Designing a minibinder against cytidine deaminase

The target is cytidine deaminase: MPTPADLFEAAAAARARSYSPYSRFKVGAAIRAEDGTVHAGCNVENAAYPQGQCAEATAIGAMVMAGAKRIVEIAVVGGDAGSGLLCTPCGGCRQRIREFAGPDTPIHVFDAGGAGRSFTLGELLPHSFGPDNLGF

The starting minibinder is: SDELAIRRMRRRAEEILRRDPKLTYAMFLVLGDRVVLFVIVDGRLLEIPVVGLDPKRPGSTVRIRVNDDWSVNLQVNKKGKVFLWIKENPNQ

Folding the sequences together gives this model.
């Protein structure tokens, strides 16, 4: 059974591949899908900052390309080891996760040294708009 | 020395707490076969020696209840690295 430790490693490996020349802030994310597969992504910055793509969105793209449609667990690695700064998903990324996840879905946020905090999606995005609001 | 490493980590944790007193955060120090846990929670710093974790054994895990609201999970991954995550306890 994959564990948060296994997701951390996948997210950290993705983080190392980050394209972040403007902020130099590297982020990696790893998703465990309902079928047990793991999908990873890194942030991809853009000179036109609003056109950047978060690590979570990249990982979701990989998950969907592989044929999986539900996030059961996600890990994000972003902050420097021991910094006290946890790189929680931005608001846009929380909404992107919501499309494929329920309120009890664990979101683990780690620094690069392996120190982190677990949230649920519902803690990070309470009373969210999702597919059920459109009748799906 | 171990004591010097612990004092440095305690000072680091105190700095983090001072900058953000509302932060919930945990960090750890591996000293050979033992682990010391530093938890920032409810405006306080707690220093906890970890019992029940073998930091040299992949798959070793322990859960430490910090208070009514928070627990820290520690685990040694497949590569032998210790990592942790603090999590809110379920409503009970």
């Amino acid at each position: 059974m994959p564990t948060p430790a296994d997701l951390f490693e996948a997210a950290a490996a993705a983080r190392a591949r980050s394209y972040s020349p403007y902020s130099r802030f590297k982020v990696g994310a790893a998703i465990r899908a309902e079928d047990g597969t793991v999908h990873a992504g890194c942030n991809v910055e853009n000179a036109a900052y609003p056109q950047g793509q978060c690590a979570e969105a990249t990982a979701i793209g990989a998950m969907v390309m592989a044929g999986a449609k539900r996030i059961v667990e996600i890990a994000v690695v972003g902050g420097d080891a021991g910094s006290g700064l946890l790189c929680t998903p931005c608001g846009g990324c929380r909404q992107r996760i919501r499309e494929f996840a329920g309120p009890d879905t664990p979101i683990h946020v780690f620094d690069a040294g392996g120190a982190g905090r677990s949230f649920t999606l519902g803690e990070l995005l309470p009373h969210s708009f999702g597919p059920d609001n459109l009748g799906f | 020395s171990d004591e010097l490493a612990i004092r440095r980590m305690r000072r680091r944790a105190e700095e983090i707490l001072r900058r953000d007193p509302k932060l919930t955060y945990a960090m750890f120090l591996v000293l050979g076969d033992r682990v010391v846990l530093f938890v920032i929670v409810d405006g306080r710093l707690l220093e906890i020696p970890v019992v029940g974790l073998d930091p040299k054994r992949p798959g070793s895990t322990v859960r430490i209840r910090v208070n009514d609201d928070w627990s820290v999970n520690l685990q040694v991954n497949k590569k032998g690295k210790v990592f942790l995550w603090i999590k809110e306890n379920p409503n009970q």

All structures here, and all gains or losses in binding, are computed rather than measured.

What does the binder change Leu23Val do to binding? Predicted binding suffers badly. Leu23 sits in a loop and only grazes target Gly84, yet with the shorter, branched valine the binder cannot be placed reliably. So faint a contact does not explain the loss. The start remains the working design.

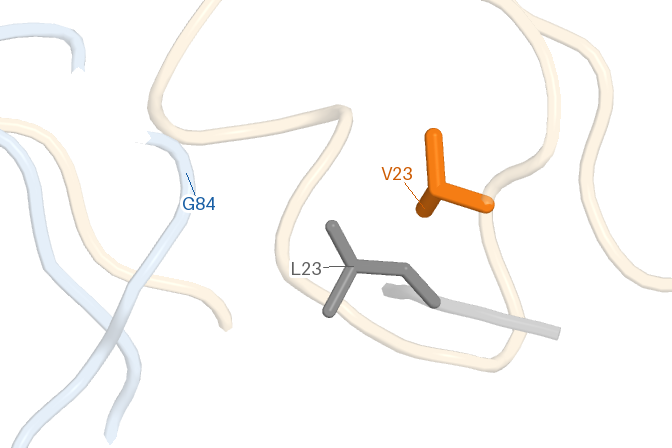
Leu23Val is overlaid on the earlier pose near target Gly84, with the old side chain gray, the new one orange and target residues blue. Dashes in these pictures mark polar contacts in a single prediction; only those that persist from model to model count as bonds in the text.

How does binding shift, if at all, with Trp85His? It shifts sharply downward in the prediction. Trp85, on the binder's sixth strand, lies against target Pro4 and Phe110, while the variant has no dependable pose. Histidine is probably too small and polar for this hydrophobic patch, and tryptophan stays.

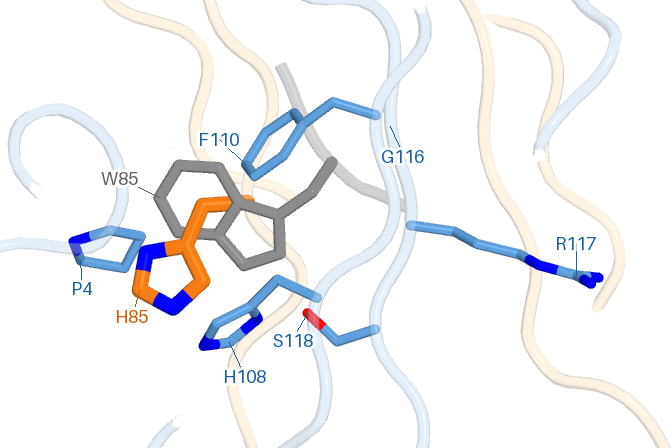
Trp85His is shown with target Pro4, His108, Phe110 and Gly116 through Ser118.

Would you keep Asn77Ser or drop it? Keep it; predicted binding improves greatly. On the binder's fifth strand, asparagine hydrogen-bonds to target Glu9. Serine preserves that bond and also nestles against target Ala5 and Glu9, suggesting that a shorter side chain lets this helix sit closer. Ser77 joins the working design.

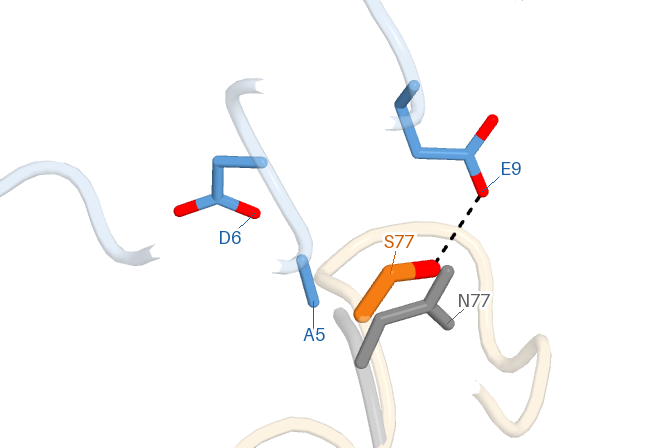
Asn77Ser is shown with target Ala5, Asp6 and Glu9.

What effect does Lys81Arg have? Predicted binding is essentially unaltered. This sixth-strand lysine skims target Glu9 and Ala112, whereas arginine rests on target Phe8 and forms a salt bridge with Glu9. Binder Phe28 loses contact with target Ala115, possibly offsetting the gain. The change is not adopted.

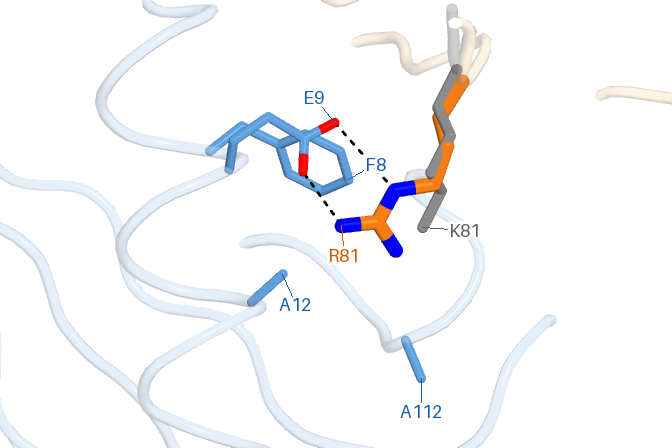
Lys81Arg is shown with target Phe8, Glu9, Ala12 and Ala112.

Which way, if either, does Phe83Val move binding? Modelled binding moves upward, and the change is carried forward. Both side chains reach from the sixth strand to target Ala5, Phe8, Phe110 and Gly114, but valine no longer meets Glu9. Binder Lys81 also gains contact with target Gly113 and a hydrogen bond to its backbone. A compact hydrophobic group may fit this patch more comfortably.

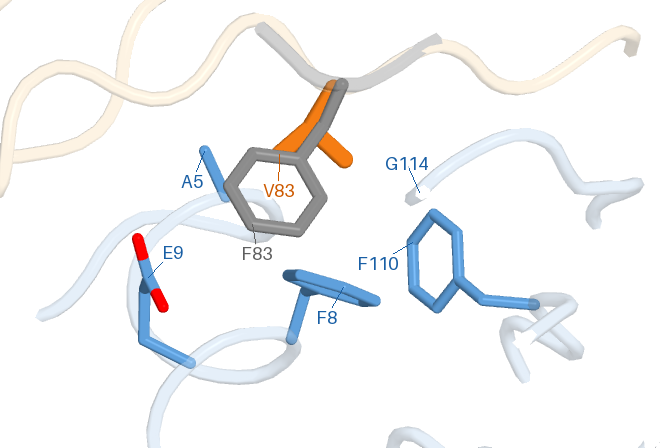
Phe83Val is shown with target Ala5, Phe8, Glu9, Phe110 and Gly114.

Would you take Lys79Arg or leave it? Either would do; predicted binding hardly moves. Both of these long, positive side chains lean from a binder loop onto target Glu9, so the working design retains lysine.

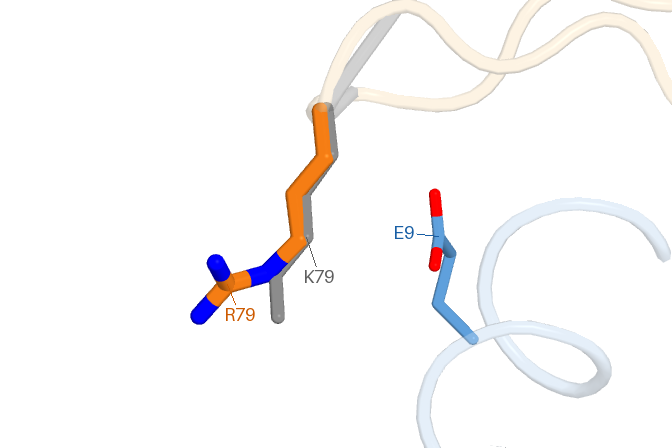
Lys79Arg is shown with target Glu9.

What is the combined effect of Tyr25Thr, Lys81Tyr, Leu84Gln and Trp85Val? Computed binding suffers heavily, and none is kept. In the working design, first-strand Tyr25 hydrogen-bonds to target Asp111 and the Gly84 backbone, Lys81 meets target Phe8 and Gly113, and Leu84 touches target Ala115. Binder Trp85 covers target Pro4, Phe110, Arg117 and Ser118. The variant gives no trustworthy complex to compare. Losing tryptophan is a plausible cause, given Trp85His, but the changes cannot be separated.

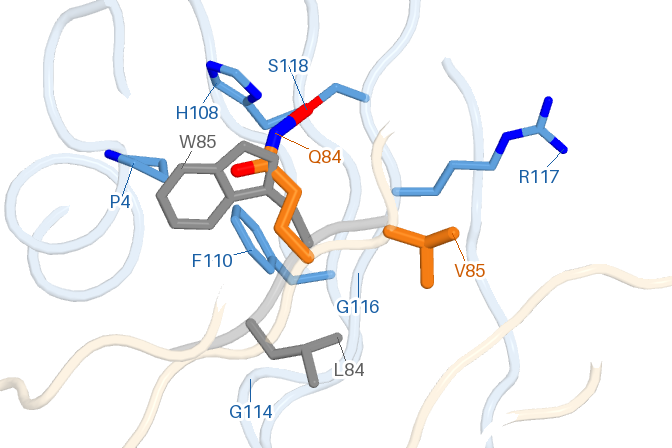
Leu84Gln and Trp85Val are shown with target residues including Pro4, Phe110, Gly114 and Gly116.

How does binding respond to Tyr25Ile, Lys78Ser, Lys81Arg and Leu84Ala together? It is predicted to rise, and all four enter the working design. Binder Ile25 gives up tyrosine's hydrogen bonds but still touches target Gly84 and Leu86, and now reaches Ala115 and Gly116. Binder Ala84 sheds contact with target Ala115 while holding its backbone hydrogen bonds to Gly114 and Gly116. In a binder loop, Ser78 adds a side-chain hydrogen bond to target Asp6, while binder Arg81 trades target Gly113 for a salt bridge with Glu9.

Elsewhere, binder Ala26 pairs its backbone with target Gly116, and binder Leu23 and Thr24 meet target Leu86 and Arg117, respectively. Binder Ile16 and Phe28 let go of target Gly84 and Ala115. Smaller side chains may allow the first strand to approach the target, though no single change can take the credit.

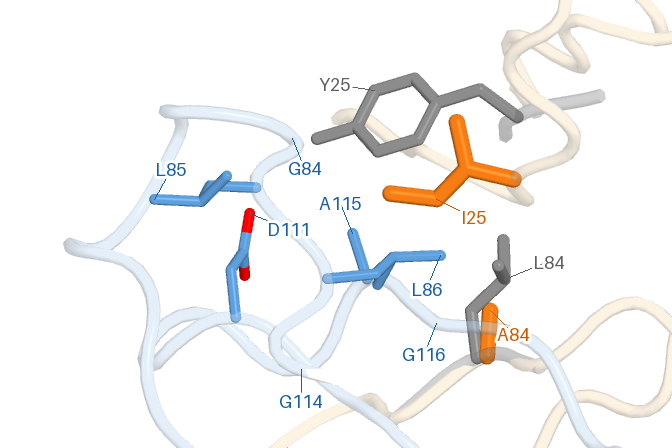
Tyr25Ile and Leu84Ala are shown with target Gly84 through Leu86, Asp111 and Gly114 through Gly116.

Would you keep or drop the reversal Arg81Lys? Either way, expected binding is about the same, and arginine stays. Lysine still touches target Phe8 and exchanges the Glu9 salt bridge for contact with Gly113, while binder Leu23 parts from target Leu86. The salt bridge therefore seems dispensable.

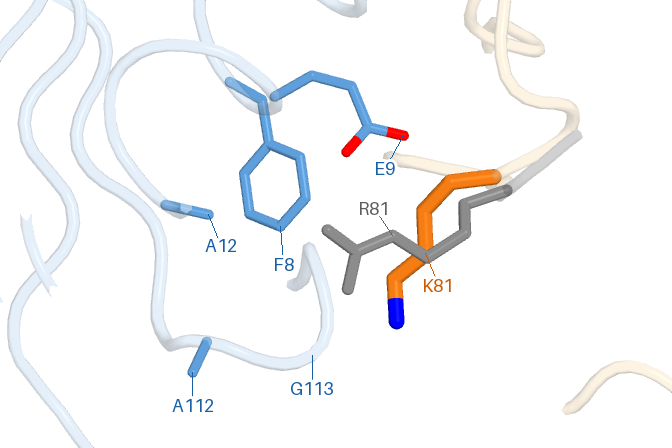
Arg81Lys is shown with target Phe8, Glu9, Ala12, Ala112 and Gly113.

What do Phe28Trp, Ala84Val, Ile86Pro and Lys87Phe do as a set? Predicted binding suffers severely, with no credible pose, and the set is dropped. Beforehand, binder Phe28 and Lys87 touch target Gly114 and Ser118, respectively, and binder Ala84 and Ile86 form backbone hydrogen bonds along that target strand. Proline lacks the amide hydrogen used in strand pairing, making it a likely culprit, although it is not tested alone.

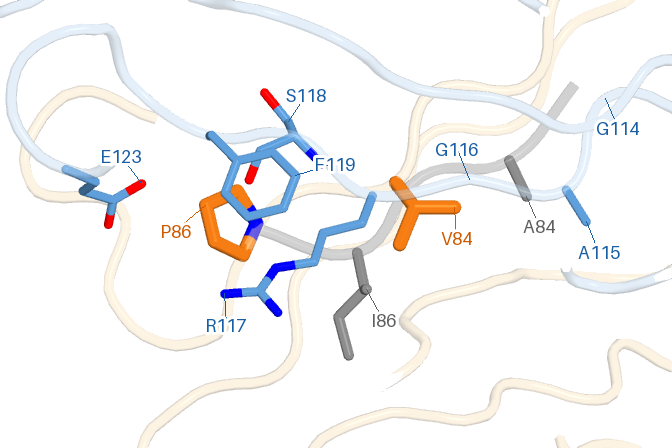
Ile86Pro and Ala84Val are overlaid on the earlier pose beside target Gly114 through Phe119 and Glu123.

Does binding shift with Lys87Thr? It shows no real shift in the prediction. Either sixth-strand residue rests against target Ser118, and a new contact between binder Met27 and target Gly84 brings no evident benefit. Lysine remains.

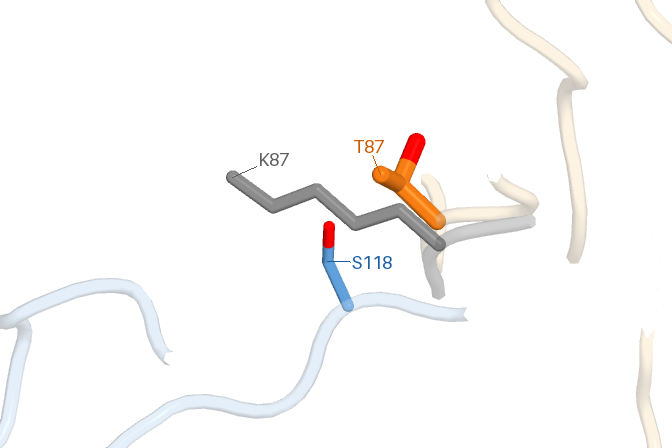
Lys87Thr is shown with target Ser118.

Would you accept or reject a variant with Thr24Trp, Ile25His, Lys79Glu and Ala84Tyr? Reject it; modelled binding is far weaker. Binder Trp24 loses threonine's contact with target Arg117, and His25 merely brushes the target loop at Gly82 to Gly84. Binder Ala26 loses its backbone bond, and Leu23 and Met27 also lose contacts. Binder Glu79 still meets target Glu9, Tyr84 stays paired and touches target Ala115, and Trp85 gains a hydrogen bond to target Ser118. The damage thus appears to centre on the first strand, whichever changes cause it.

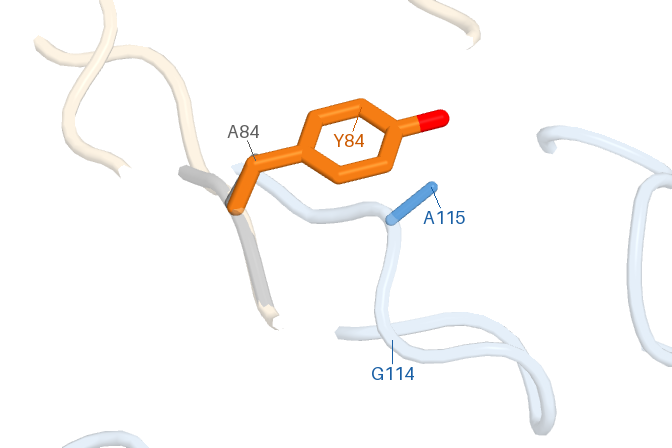
Ala84Tyr is shown with target Gly114 and Ala115.

How would you characterise the effect of Ile25Thr, Gln75Val, Lys79Tyr and Ala84Asn? It is strongly unfavourable for predicted binding, so the working design stands. Binder Thr25 only skims target Gly84, and its neighbours Leu23, Thr24 and Ala26 lose their contacts. On the fifth strand, Val75 touches target Ala5 but lacks glutamine's hydrogen bonds to target Thr3 and the Ala5 backbone. Binder Tyr79 stays against target Glu9, and Asn84 adds contact with target Ala115 and a hydrogen bond to the Gly116 backbone, apparently too little compensation.

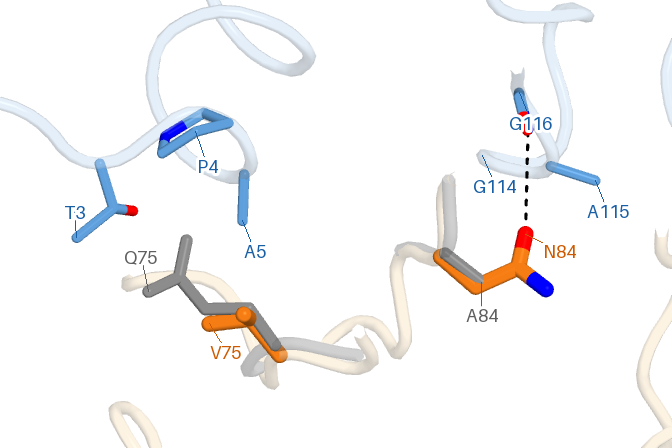
Ala84Asn and Gln75Val are shown with target Thr3 through Ala5 and Gly114 through Gly116.

Where does binding go with Glu88His? It is predicted to stay about level, and glutamate is retained. Histidine removes a sixth-strand negative charge near target Glu123, which it scarcely touches, while binder Leu23 loses contact with target Leu86. Any repulsion between the glutamates may be minor.

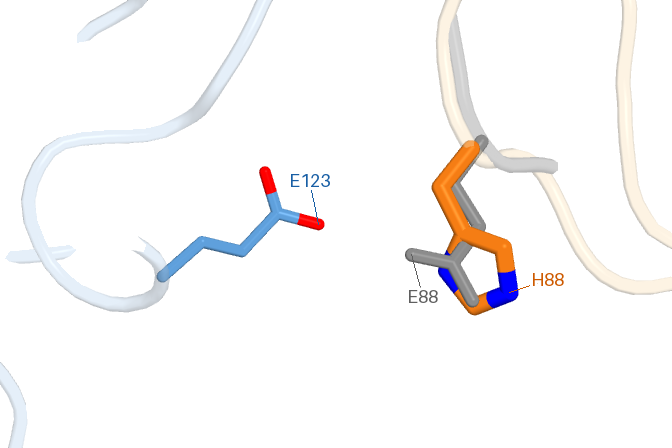
Glu88His is shown with target Glu123.

Would you adopt Lys22Asn or pass on it? It makes little difference to computed binding. Neither residue at this binder loop position makes lasting contact with the target, which probably explains the indifference. Lysine stays.

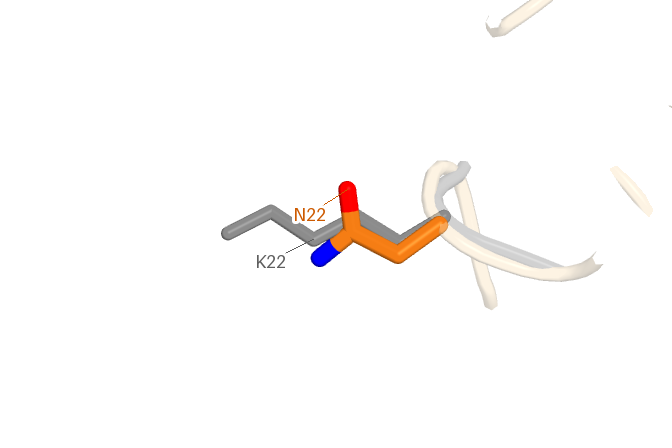
Lys22Asn is shown with no target residue near enough to draw.

What does Ser78Thr do? Predicted binding is much the same, so serine remains. Both loop residues hydrogen-bond to target Asp6 through backbone and side chain. Threonine, with its extra methyl group, also presses against Asp6, to no clear advantage.

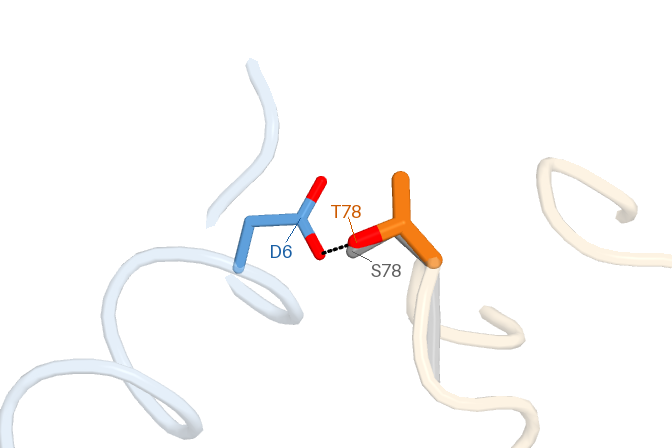
Ser78Thr is shown with target Asp6.

The best design overall carries Tyr25Ile, Asn77Ser, Lys78Ser, Lys81Arg, Phe83Val and Leu84Ala, and is predicted to bind far better than the start: SDELAIRRMRRRAEEILRRDPKLTIAMFLVLGDRVVLFVIVDGRLLEIPVVGLDPKRPGSTVRIRVNDDWSVNLQVSSKGRVVAWIKENPNQ

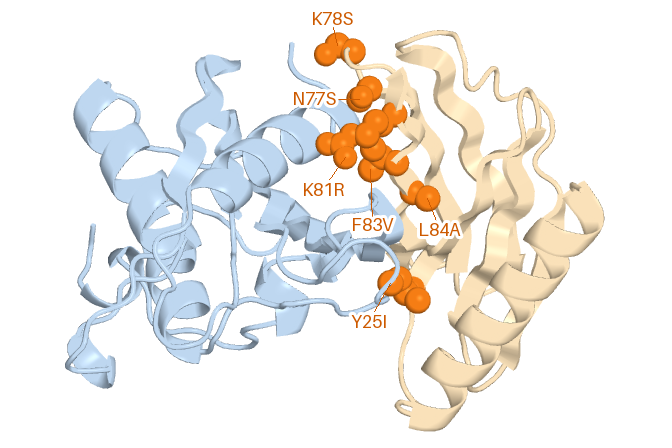
The final complex shows the target in pale blue, the binder in pale orange and side chains that differ from the start as orange spheres.

The predictions favor a binder that pairs its backbone with the target strand from Gly114 to Ser118, using binder positions 26, 84 and 86. Around that pairing they favor hydrophobic side chains of suitable size: a large tryptophan at 85 over target Pro4 and Phe110, and a compact valine at 83 beside target Phe8. Isoleucine at 25 and alanine at 84 belong to the preferred combination, though neither is tested alone.

Toward the target's first helix, the favored binder residues are polar: above all a small serine at 77, with serine or threonine at 78 and, less certainly, glutamine at 75. Lysine and arginine serve about equally at 79 and 81, and positions 22, 87 and 88 tolerate the changes tried. The predictions argue against shrinking binder Trp85 or placing valine at 23 and, on the evidence of combined changes only, against proline at 86 or threonine or histidine at 25.